The target is the bacterial UPF0235 protein C4551_00965.

Target sequence: MGPPATFRVRARPGASRTEIAGFHGDALAVRLAAPPEKGRANRALLSFLATELRLRPSDLRIVAGSSSRDKIVEIRGLPHEELQRRLMALAGPPERR

Starting nanobody, numbered sequentially along its chain: QVQLQESGGGLVQAGGSLRLSCAASGSLSSYSYLGWYRQAPGKQREFVAISWKGKEYYAGSVKGRFTISRDNAKNTVYLQMNSLEPEDTAVYYCNVYRFLRHYWGQGTQVTVSA

Predicted structure:
């Protein structure tokens, strides 16, 4: 079992639809059609990411920034290199600045 | 090429303290976030502490006992470990994240005896 896979997410609740919106820096940008209440938004985010990454919701948790738009999410049971490939497939490479 | 070098590990009695250091080859401000992970024998490497955007985040098992800090001028990350218990025994790894990649040091062994 390799090291845990963590990555950055920037979540924007209160959107008209839930969708991947590319990268904001090195954070996966996600618009959420969920109320801005952090408990509901966080559950919606993790459920959506689990579906998009082909994981179970129990494989994901927020380890930093739970009350912020900017979050770090941990994935269990998936090597980071595979996570990197799946993120790139969802959103393309992050832009360099 | 990101290079990270941990130091400060060792043997300590339960209740004791250690401070780990991690020297980075590049500027700490060039990384998205940085932190410490640990791996006990037969277990997965686990999150211990993250320093991100001026805030610190800890695994529940170490909250109140461990403190992550950084010195940007020295390109060094620290982990102050107080009130150590045998369950803290592990190899501790310095970690930085940038552009979807994690970079790791070689690890430093921490052993806490009863």
């Amino acid at each position: 079992m390799g090291p845990p896979a963590t990555f950055r997410v920037r979540a924007r609740p209160g959107a008209s639809r839930t969708e991947i919106a590319g990268f904001h820096g090195d954070a996966l940008a996600v618009r959420l059609a969920a109320p801005p209440e952090k408990g509901r938004a966080n559950r919606a985010l993790l459920s959506f990411l689990a579906t998009e990454l082909r994981l179970r919701p129990s494989d994901l948790r927020i380890v930093a920034g739970s009350s912020s738009r900017d979050k770090i999410v941990e994935i269990r049971g998936l090597p980071h290199e595979e996570l990197q490939r799946r993120l790139m497939a969802l959103a393309g490479p992050p832009e360099r600045r | 090429q990101v290079q990270l070098q941990e130091s400060g590990g060792g043997l300590v009695q339960a209740g004791g303290s250690l401070r780990l250091s991690c020297a980075a080859s590049g500027s700490l401000s060039s990384y998205s976030y940085l932190g410490w992970y640990r791996q006990a024998p037969g277990k997965q490497r686990e999150f211990v502490a993250i320093s991100w955007k001026g805030k610190e985040y800890y695994a529940g098992s170490v909250k109140g006992r461990f403190t992550i800090s950084r010195d940007n001028a020295k390109n060094t990350v620290y982990l102050q470990m107080n009130s150590l218990e045998p369950e803290d025994t592990a190899v501790y790894y310095c970690n930085v994240y940038r552009f979807l990649r994690h970079y790791w040091g070689q690890g430093t062994q921490v052993t806490v005896s009863a």

All structures and binding outcomes here are computed predictions, and none is a measurement.

Q: Does p.Phe99Leu, in the binder's CDR3 loop, weaken binding?

A: No, predicted binding looks unaffected, and the starting design remains the incumbent, the best so far and the basis for the next variant. Both residues hydrogen-bond to target Asp26 through the backbone, a contact that needs no aromatic ring.

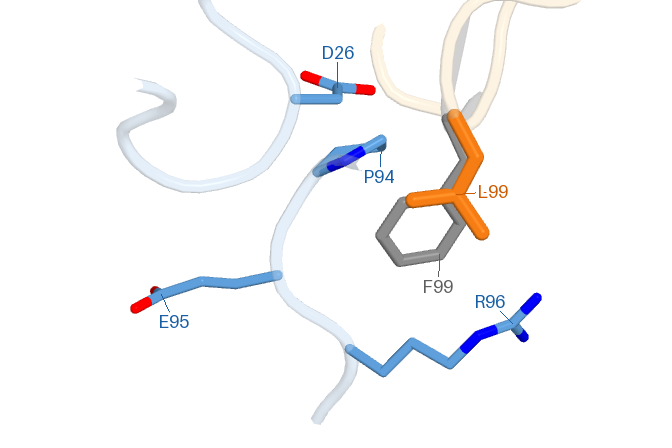
The p.Phe99Leu site, with the old side chain gray, the new one orange, and target Asp26, Pro94, Glu95 and Arg96 blue. These views use one predicted model apiece and draw its polar contacts as dashes; the description keeps to bonds found in a majority of the models.

Q: Does p.Tyr33Pro, in CDR1, compromise recognition of the target?

A: Yes, modelled recognition suffers, and the incumbent stays. Binder Tyr33 hydrogen-bonds to the side chain and backbone of target Thr6 and rests against target Arg8 and Ile72. The variant cannot be placed reliably, but proline lacks both hydroxyl and aromatic ring and may also distort the loop.

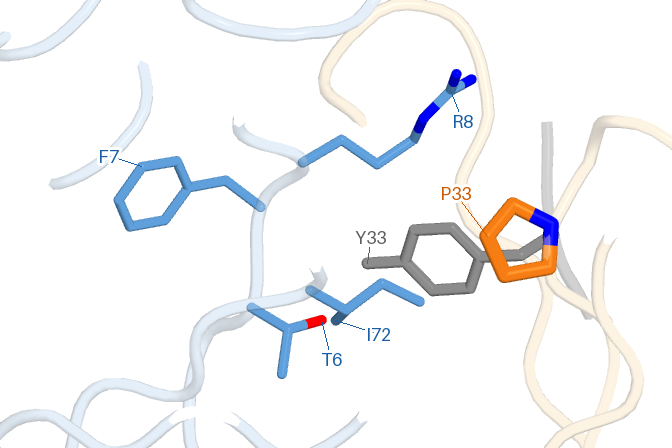
The p.Tyr33Pro site with target Thr6, Phe7, Arg8 and Ile72.

Q: Is p.His102Gly, in CDR3, something I'd regret ordering?

A: Probably; predicted binding gets far worse, so it is dropped. Binder His102 hydrogen-bonds to the backbone and side chain of target Thr6 and leans on target His80. No dependable structure emerges with glycine, which presumably forfeits these contacts and loosens the loop.

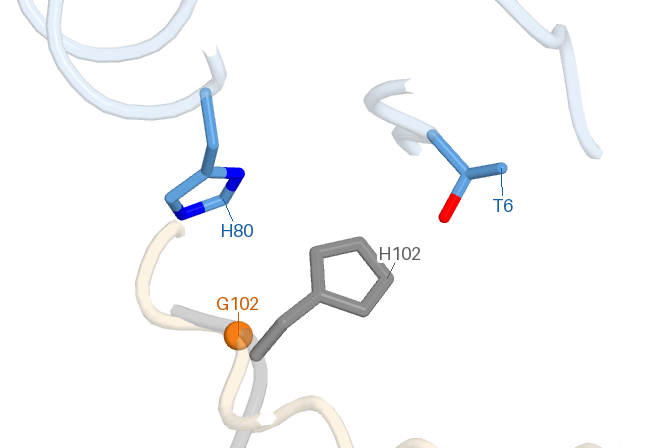
The p.His102Gly site with target Thr6 and His80.

Q: I'm curious: does p.Tyr97Ile, in CDR3, leave the target more firmly bound?

A: No, far less firmly in the prediction, and the incumbent stands. Binder Tyr97 lies against target Phe7. The variant's placement is uncertain, but isoleucine, which branches next to the backbone, may be the wrong shape for that contact.

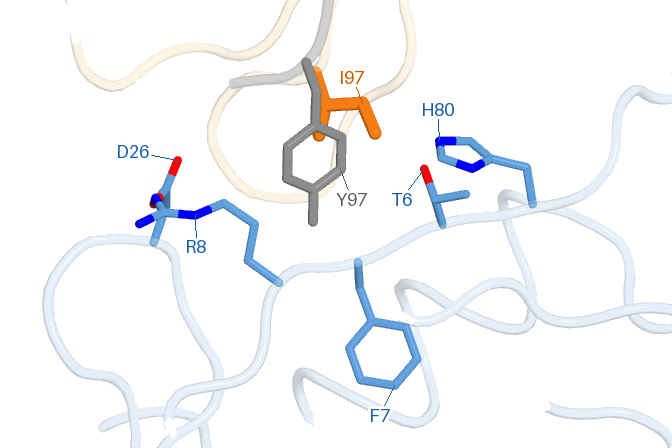
The p.Tyr97Ile site with target Thr6, Phe7, Arg8, Asp26 and His80.

Q: Does p.His102Asn, in CDR3, weaken binding?

A: No, it greatly strengthens predicted binding and becomes the incumbent. Binder Asn102 keeps histidine's contacts with target Thr6 and His80 and adds a backbone hydrogen bond to the latter. In the binder's framework, Tyr37 gains packing and a hydrogen bond with target Glu74, although CDR1 loses hydrogen bonds to target Thr6, Arg8 and Asp26. The compact amide may supply the same polar chemistry while letting the binder seat better.

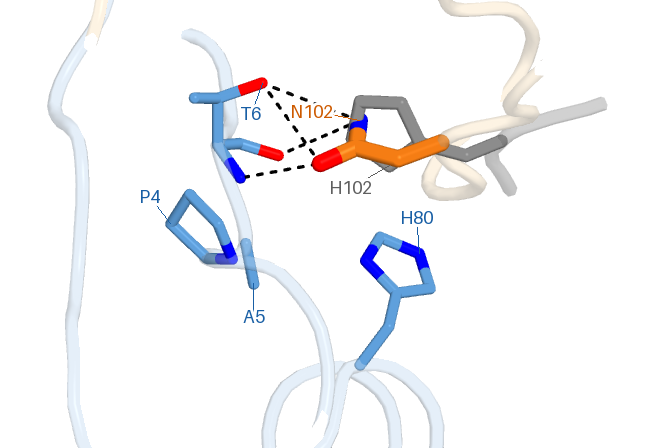
The p.His102Asn site with target Pro4, Ala5, Thr6 and His80.

Q: Does p.Trp52Phe, in CDR2, compromise recognition of the target?

A: No, computed recognition is about the same, so the incumbent keeps tryptophan. The smaller ring still covers target Asp70, Lys71 and Ile72, and trades target Ala64 for Arg8. Either aromatic seems adequate in this background.

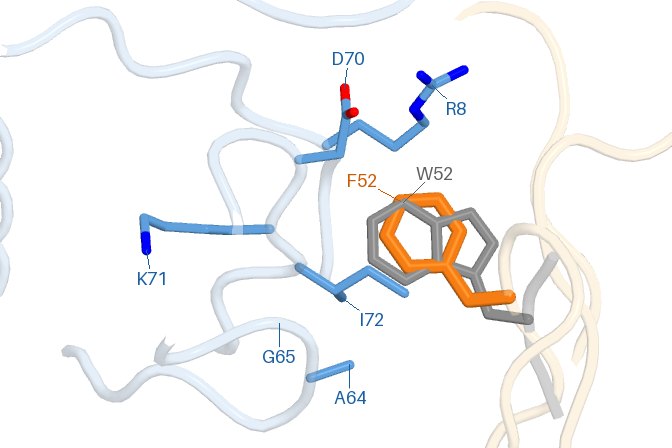
The p.Trp52Phe site with target Arg8, Ala64, Asp70, Lys71 and Ile72.

Q: Would I regret ordering p.Tyr31Phe, in CDR1?

A: Probably; binding is expected to be far worse, and tyrosine stays. Neither residue touches the target consistently, so direct contacts do not explain the result. Elsewhere, binder Asn102 loses its backbone bond to target His80, and binder Tyr97 and Trp104 lose some packing. The hydroxyl may help hold the binder's loops in shape.

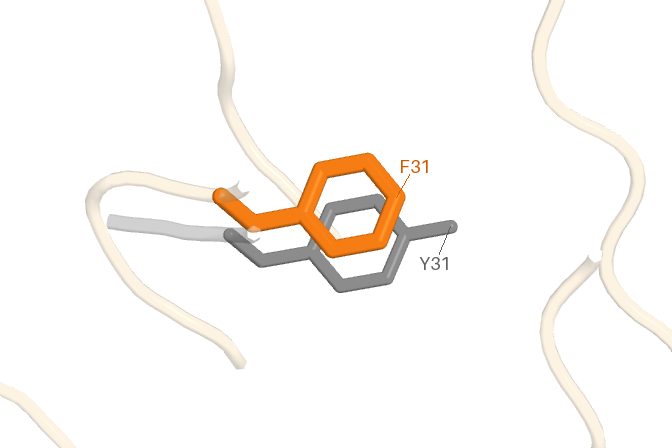
The p.Tyr31Phe site, with no target residue near enough to draw.

Q: I'd appreciate your insight: does p.Tyr97Gly + p.Leu100Gln, both in CDR3, hold the target more firmly than the incumbent does?

A: No, the predicted hold is far weaker, and neither mutation is kept. Binder Tyr97 contacts target Phe7 and Arg8, while binder Leu100 nestles among target Phe23, Asp26, Gln84 and Pro94. Removing one side chain and making the other polar plausibly costs hydrophobic packing, but there is no trustworthy structure, and the effects cannot be separated.

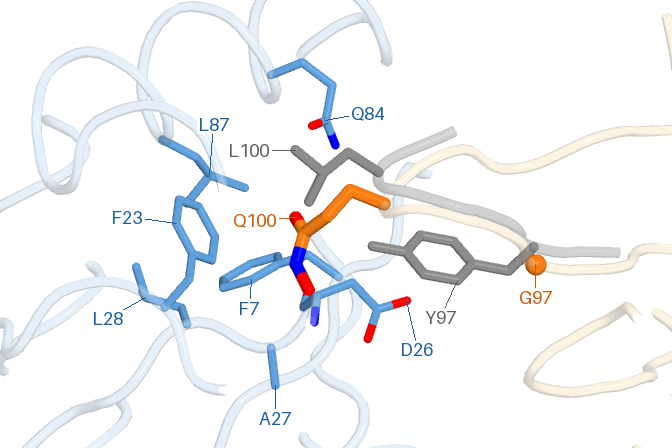
The p.Tyr97Gly + p.Leu100Gln sites with target residues including Phe7, Phe23, Asp26 and Gln84.

Q: Does p.Tyr33His, in CDR1, weaken binding?

A: Yes, it is predicted to, and the incumbent stays. Histidine keeps a hydrogen bond to target Thr6 and contact with target Ile72. It loses tyrosine's packing against target Thr6 and Arg8 and its bond to the backbone of target Phe7, suggesting that the shorter side chain cannot span this patch.

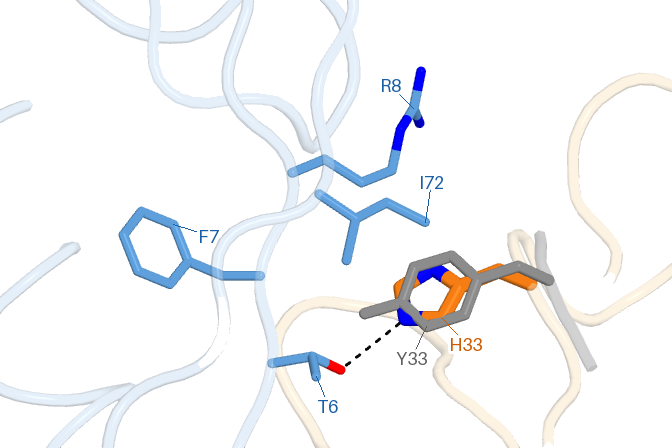
The p.Tyr33His site with target Thr6, Phe7, Arg8 and Ile72.

Q: Does p.Tyr97Trp, in CDR3, compromise recognition of the target?

A: Yes, modelled recognition is severely compromised, so the variant is discarded. The bulky indole may not fit where tyrosine meets target Phe7 and Arg8, though without a reliable complex, crowding is only an inference.

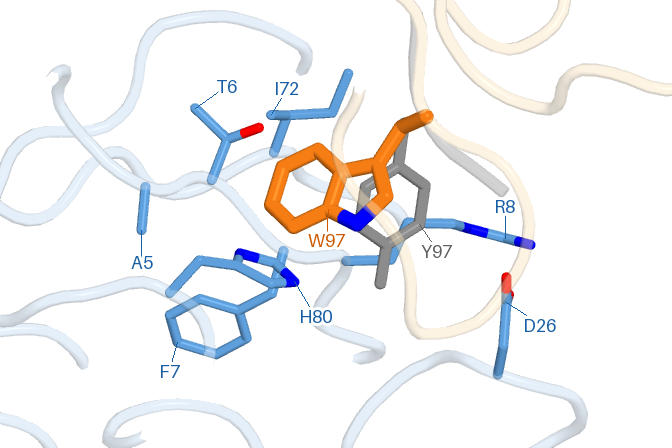
The p.Tyr97Trp variant laid onto the earlier design's pose, with target residues including Thr6, Phe7, Arg8 and Asp26.

Q: Is p.Lys53Ile, in CDR2, something I'd regret ordering?

A: Probably; computed binding gets far worse, and lysine stays. Binder Lys53 forms a salt bridge with target Asp70, despite the like charge of target Arg8 nearby. Isoleucine makes no lasting contact, so reaching the aspartate appears to outweigh any repulsion from the arginine.

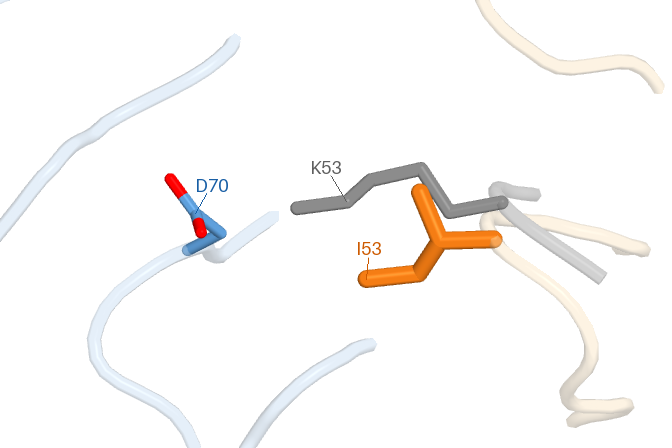
The p.Lys53Ile site with target Asp70.

Q: I'm curious: does p.Trp52Phe + p.Phe99Gly, in CDR2 and CDR3, leave the target more firmly bound?

A: Yes, more firmly in the prediction, and this variant becomes the incumbent. Binder Phe52 again trades target Ala64 for Arg8. Binder Gly99 gives up the backbone bond to target Asp26 and the packing with target Pro94, only grazing the surface, while binder Ser32 and Tyr97 gain hydrogen bonds to that aspartate. Since p.Trp52Phe alone is neutral, glycine may help by letting CDR3 resettle, possibly only in combination.

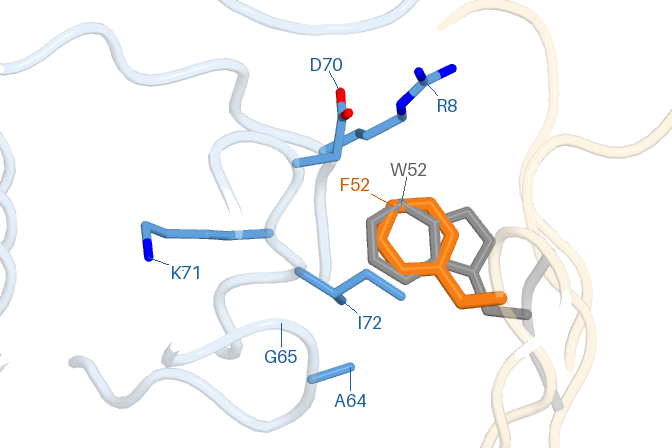
The p.Trp52Phe site with target Arg8, Ala64, Asp70, Lys71 and Ile72.

Q: Does p.Tyr33His + p.Asn102Met, in CDR1 and CDR3, weaken binding?

A: Yes, predicted binding falls sharply, and neither mutation is kept. Binder Met102 touches target Ala5 and Thr6 but loses asparagine's hydrogen bonds to that threonine and its contact with target His80. Binder His33 loses the bond to the backbone of target Phe7. As p.Tyr33His is unfavorable alone in an earlier background, methionine cannot take all the blame.

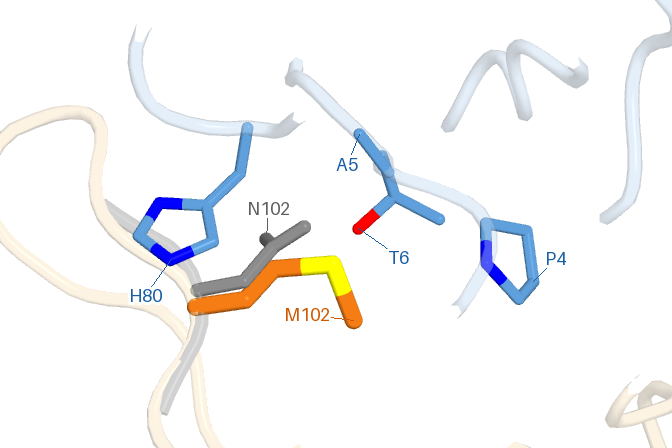
The p.Asn102Met site with target Pro4, Ala5, Thr6 and His80.

Q: Does p.Asn102His, in CDR3, compromise recognition of the target?

A: Yes, computed recognition declines, and asparagine stays. Histidine still hydrogen-bonds to target Thr6, but binder Tyr37 switches from target Glu74 to Thr6, and binder Arg45 loses a backbone bond to target Arg76. This supports the idea that binder position 102 influences how the framework sits.

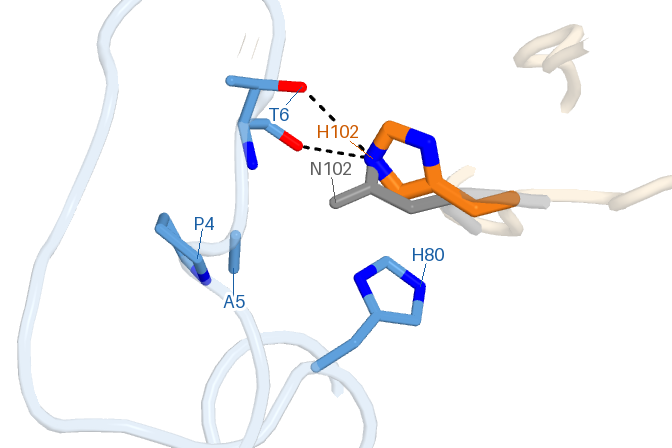
The p.Asn102His site with target Pro4, Ala5, Thr6 and His80.

Q: Would I regret ordering p.Phe52Arg + p.Lys53Ser, both in CDR2?

A: Probably; binding is expected to be far worse, and the incumbent stands. The pair removes both the ring lying across target Arg8, Asp70, Lys71 and Ile72 and the charge paired with that aspartate. The new arginine might also be repelled by target Arg8 or Lys71. The arrangement remains unresolved, and neither mutation is isolated.

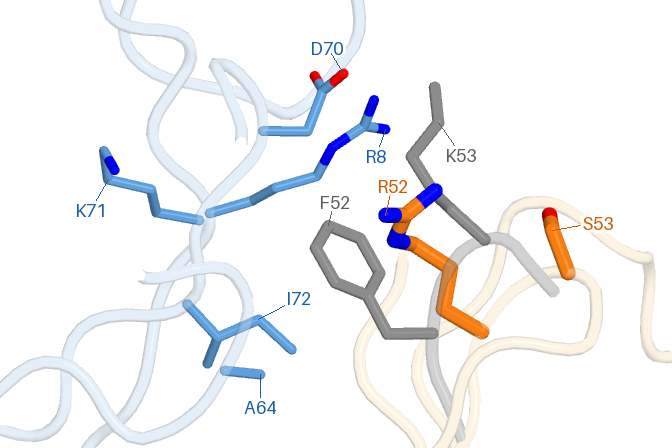
The p.Phe52Arg + p.Lys53Ser variant laid onto the earlier design's pose, with target Arg8, Ala64, Asp70, Lys71 and Ile72.

Q: I'd appreciate your insight: does p.Tyr97Leu, in CDR3, hold the target more firmly than the incumbent does?

A: Yes, the modelled hold is firmer, making this the incumbent. Leucine keeps contact with target Phe7 while giving up target Arg8 and Asp26. Binder Ile50 shifts from target Ile72 to Val63, and binder Phe52 gains target Ala64. Hydrogen bonds are lost too, so the contacts do not fully explain the gain. Leucine is smaller than tryptophan and branches farther out than isoleucine, which may suit the site, but those variants have different backgrounds.

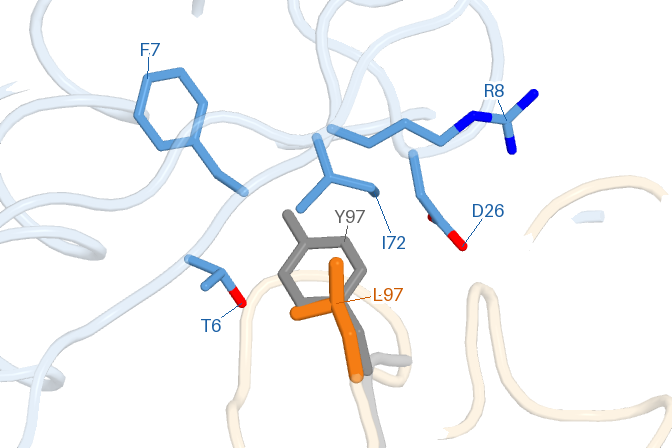
The p.Tyr97Leu site with target Thr6, Phe7, Arg8, Asp26 and Ile72.

Q: Does p.Phe52Trp, in CDR2, weaken binding?

A: Yes, it does in the prediction, so phenylalanine stays. Tryptophan keeps the ring's other contacts but loses target Arg8. Binder Lys53 regains a salt bridge to target Asp70 in place of packing, and binder Leu97 reaches target Arg8, apparently without compensating. The two rings tie in an earlier background, so the preference probably depends on the accompanying CDR3 mutations.

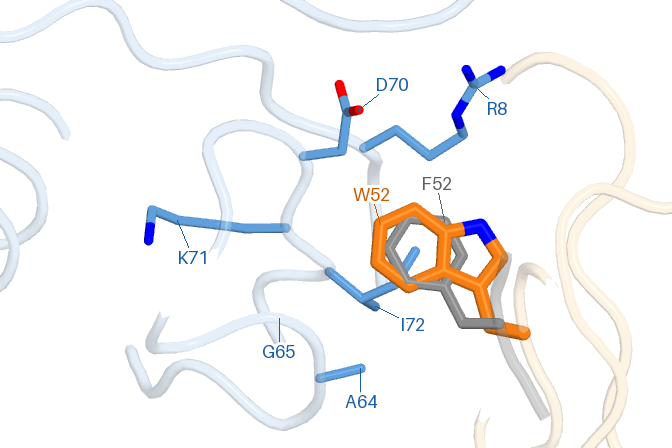
The p.Phe52Trp site with target Arg8, Ala64, Asp70, Lys71 and Ile72.

The best design overall is p.Trp52Phe + p.Tyr97Leu + p.Phe99Gly + p.His102Asn. It is predicted to bind far better than the start, with a confidently modelled interface.

Final sequence: QVQLQESGGGLVQAGGSLRLSCAASGSLSSYSYLGWYRQAPGKQREFVAISFKGKEYYAGSVKGRFTISRDNAKNTVYLQMNSLEPEDTAVYYCNVLRGLRNYWGQGTQVTVSA

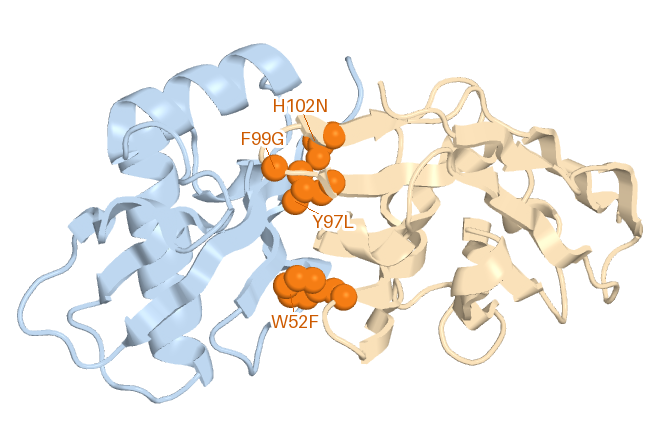
The whole final complex, with the target pale blue, the binder pale orange, and side chains that differ from the start as orange spheres.

Against this target, the predictions favor hydrogen-bonding partners for its Thr6: a compact asparagine at binder position 102 and a tyrosine at 33. Around these they favor well-fitted hydrophobic groups, with binder Leu97 against target Phe7 and binder Phe52 across target Arg8, Ala64 and Asp70 to Ile72, at least when binder position 99 is glycine. They also favor keeping binder Lys53 beside target Asp70, and binder Tyr31 despite its lack of steady contact.

Other modelled contacts are not tested individually. Binder Leu100 sits among target Phe23, Gln84, Met88 and Pro94, and the framework meets target Pro3, Pro4, Val63, Glu74 and Arg76.

On the binder, the predictions disfavor phenylalanine at 31, proline or histidine at 33, isoleucine at 53, isoleucine or tryptophan at 97, and glycine or a return to histidine at 102. They also suggest judging side-chain size in context, since a swap that is neutral in one background can matter in another.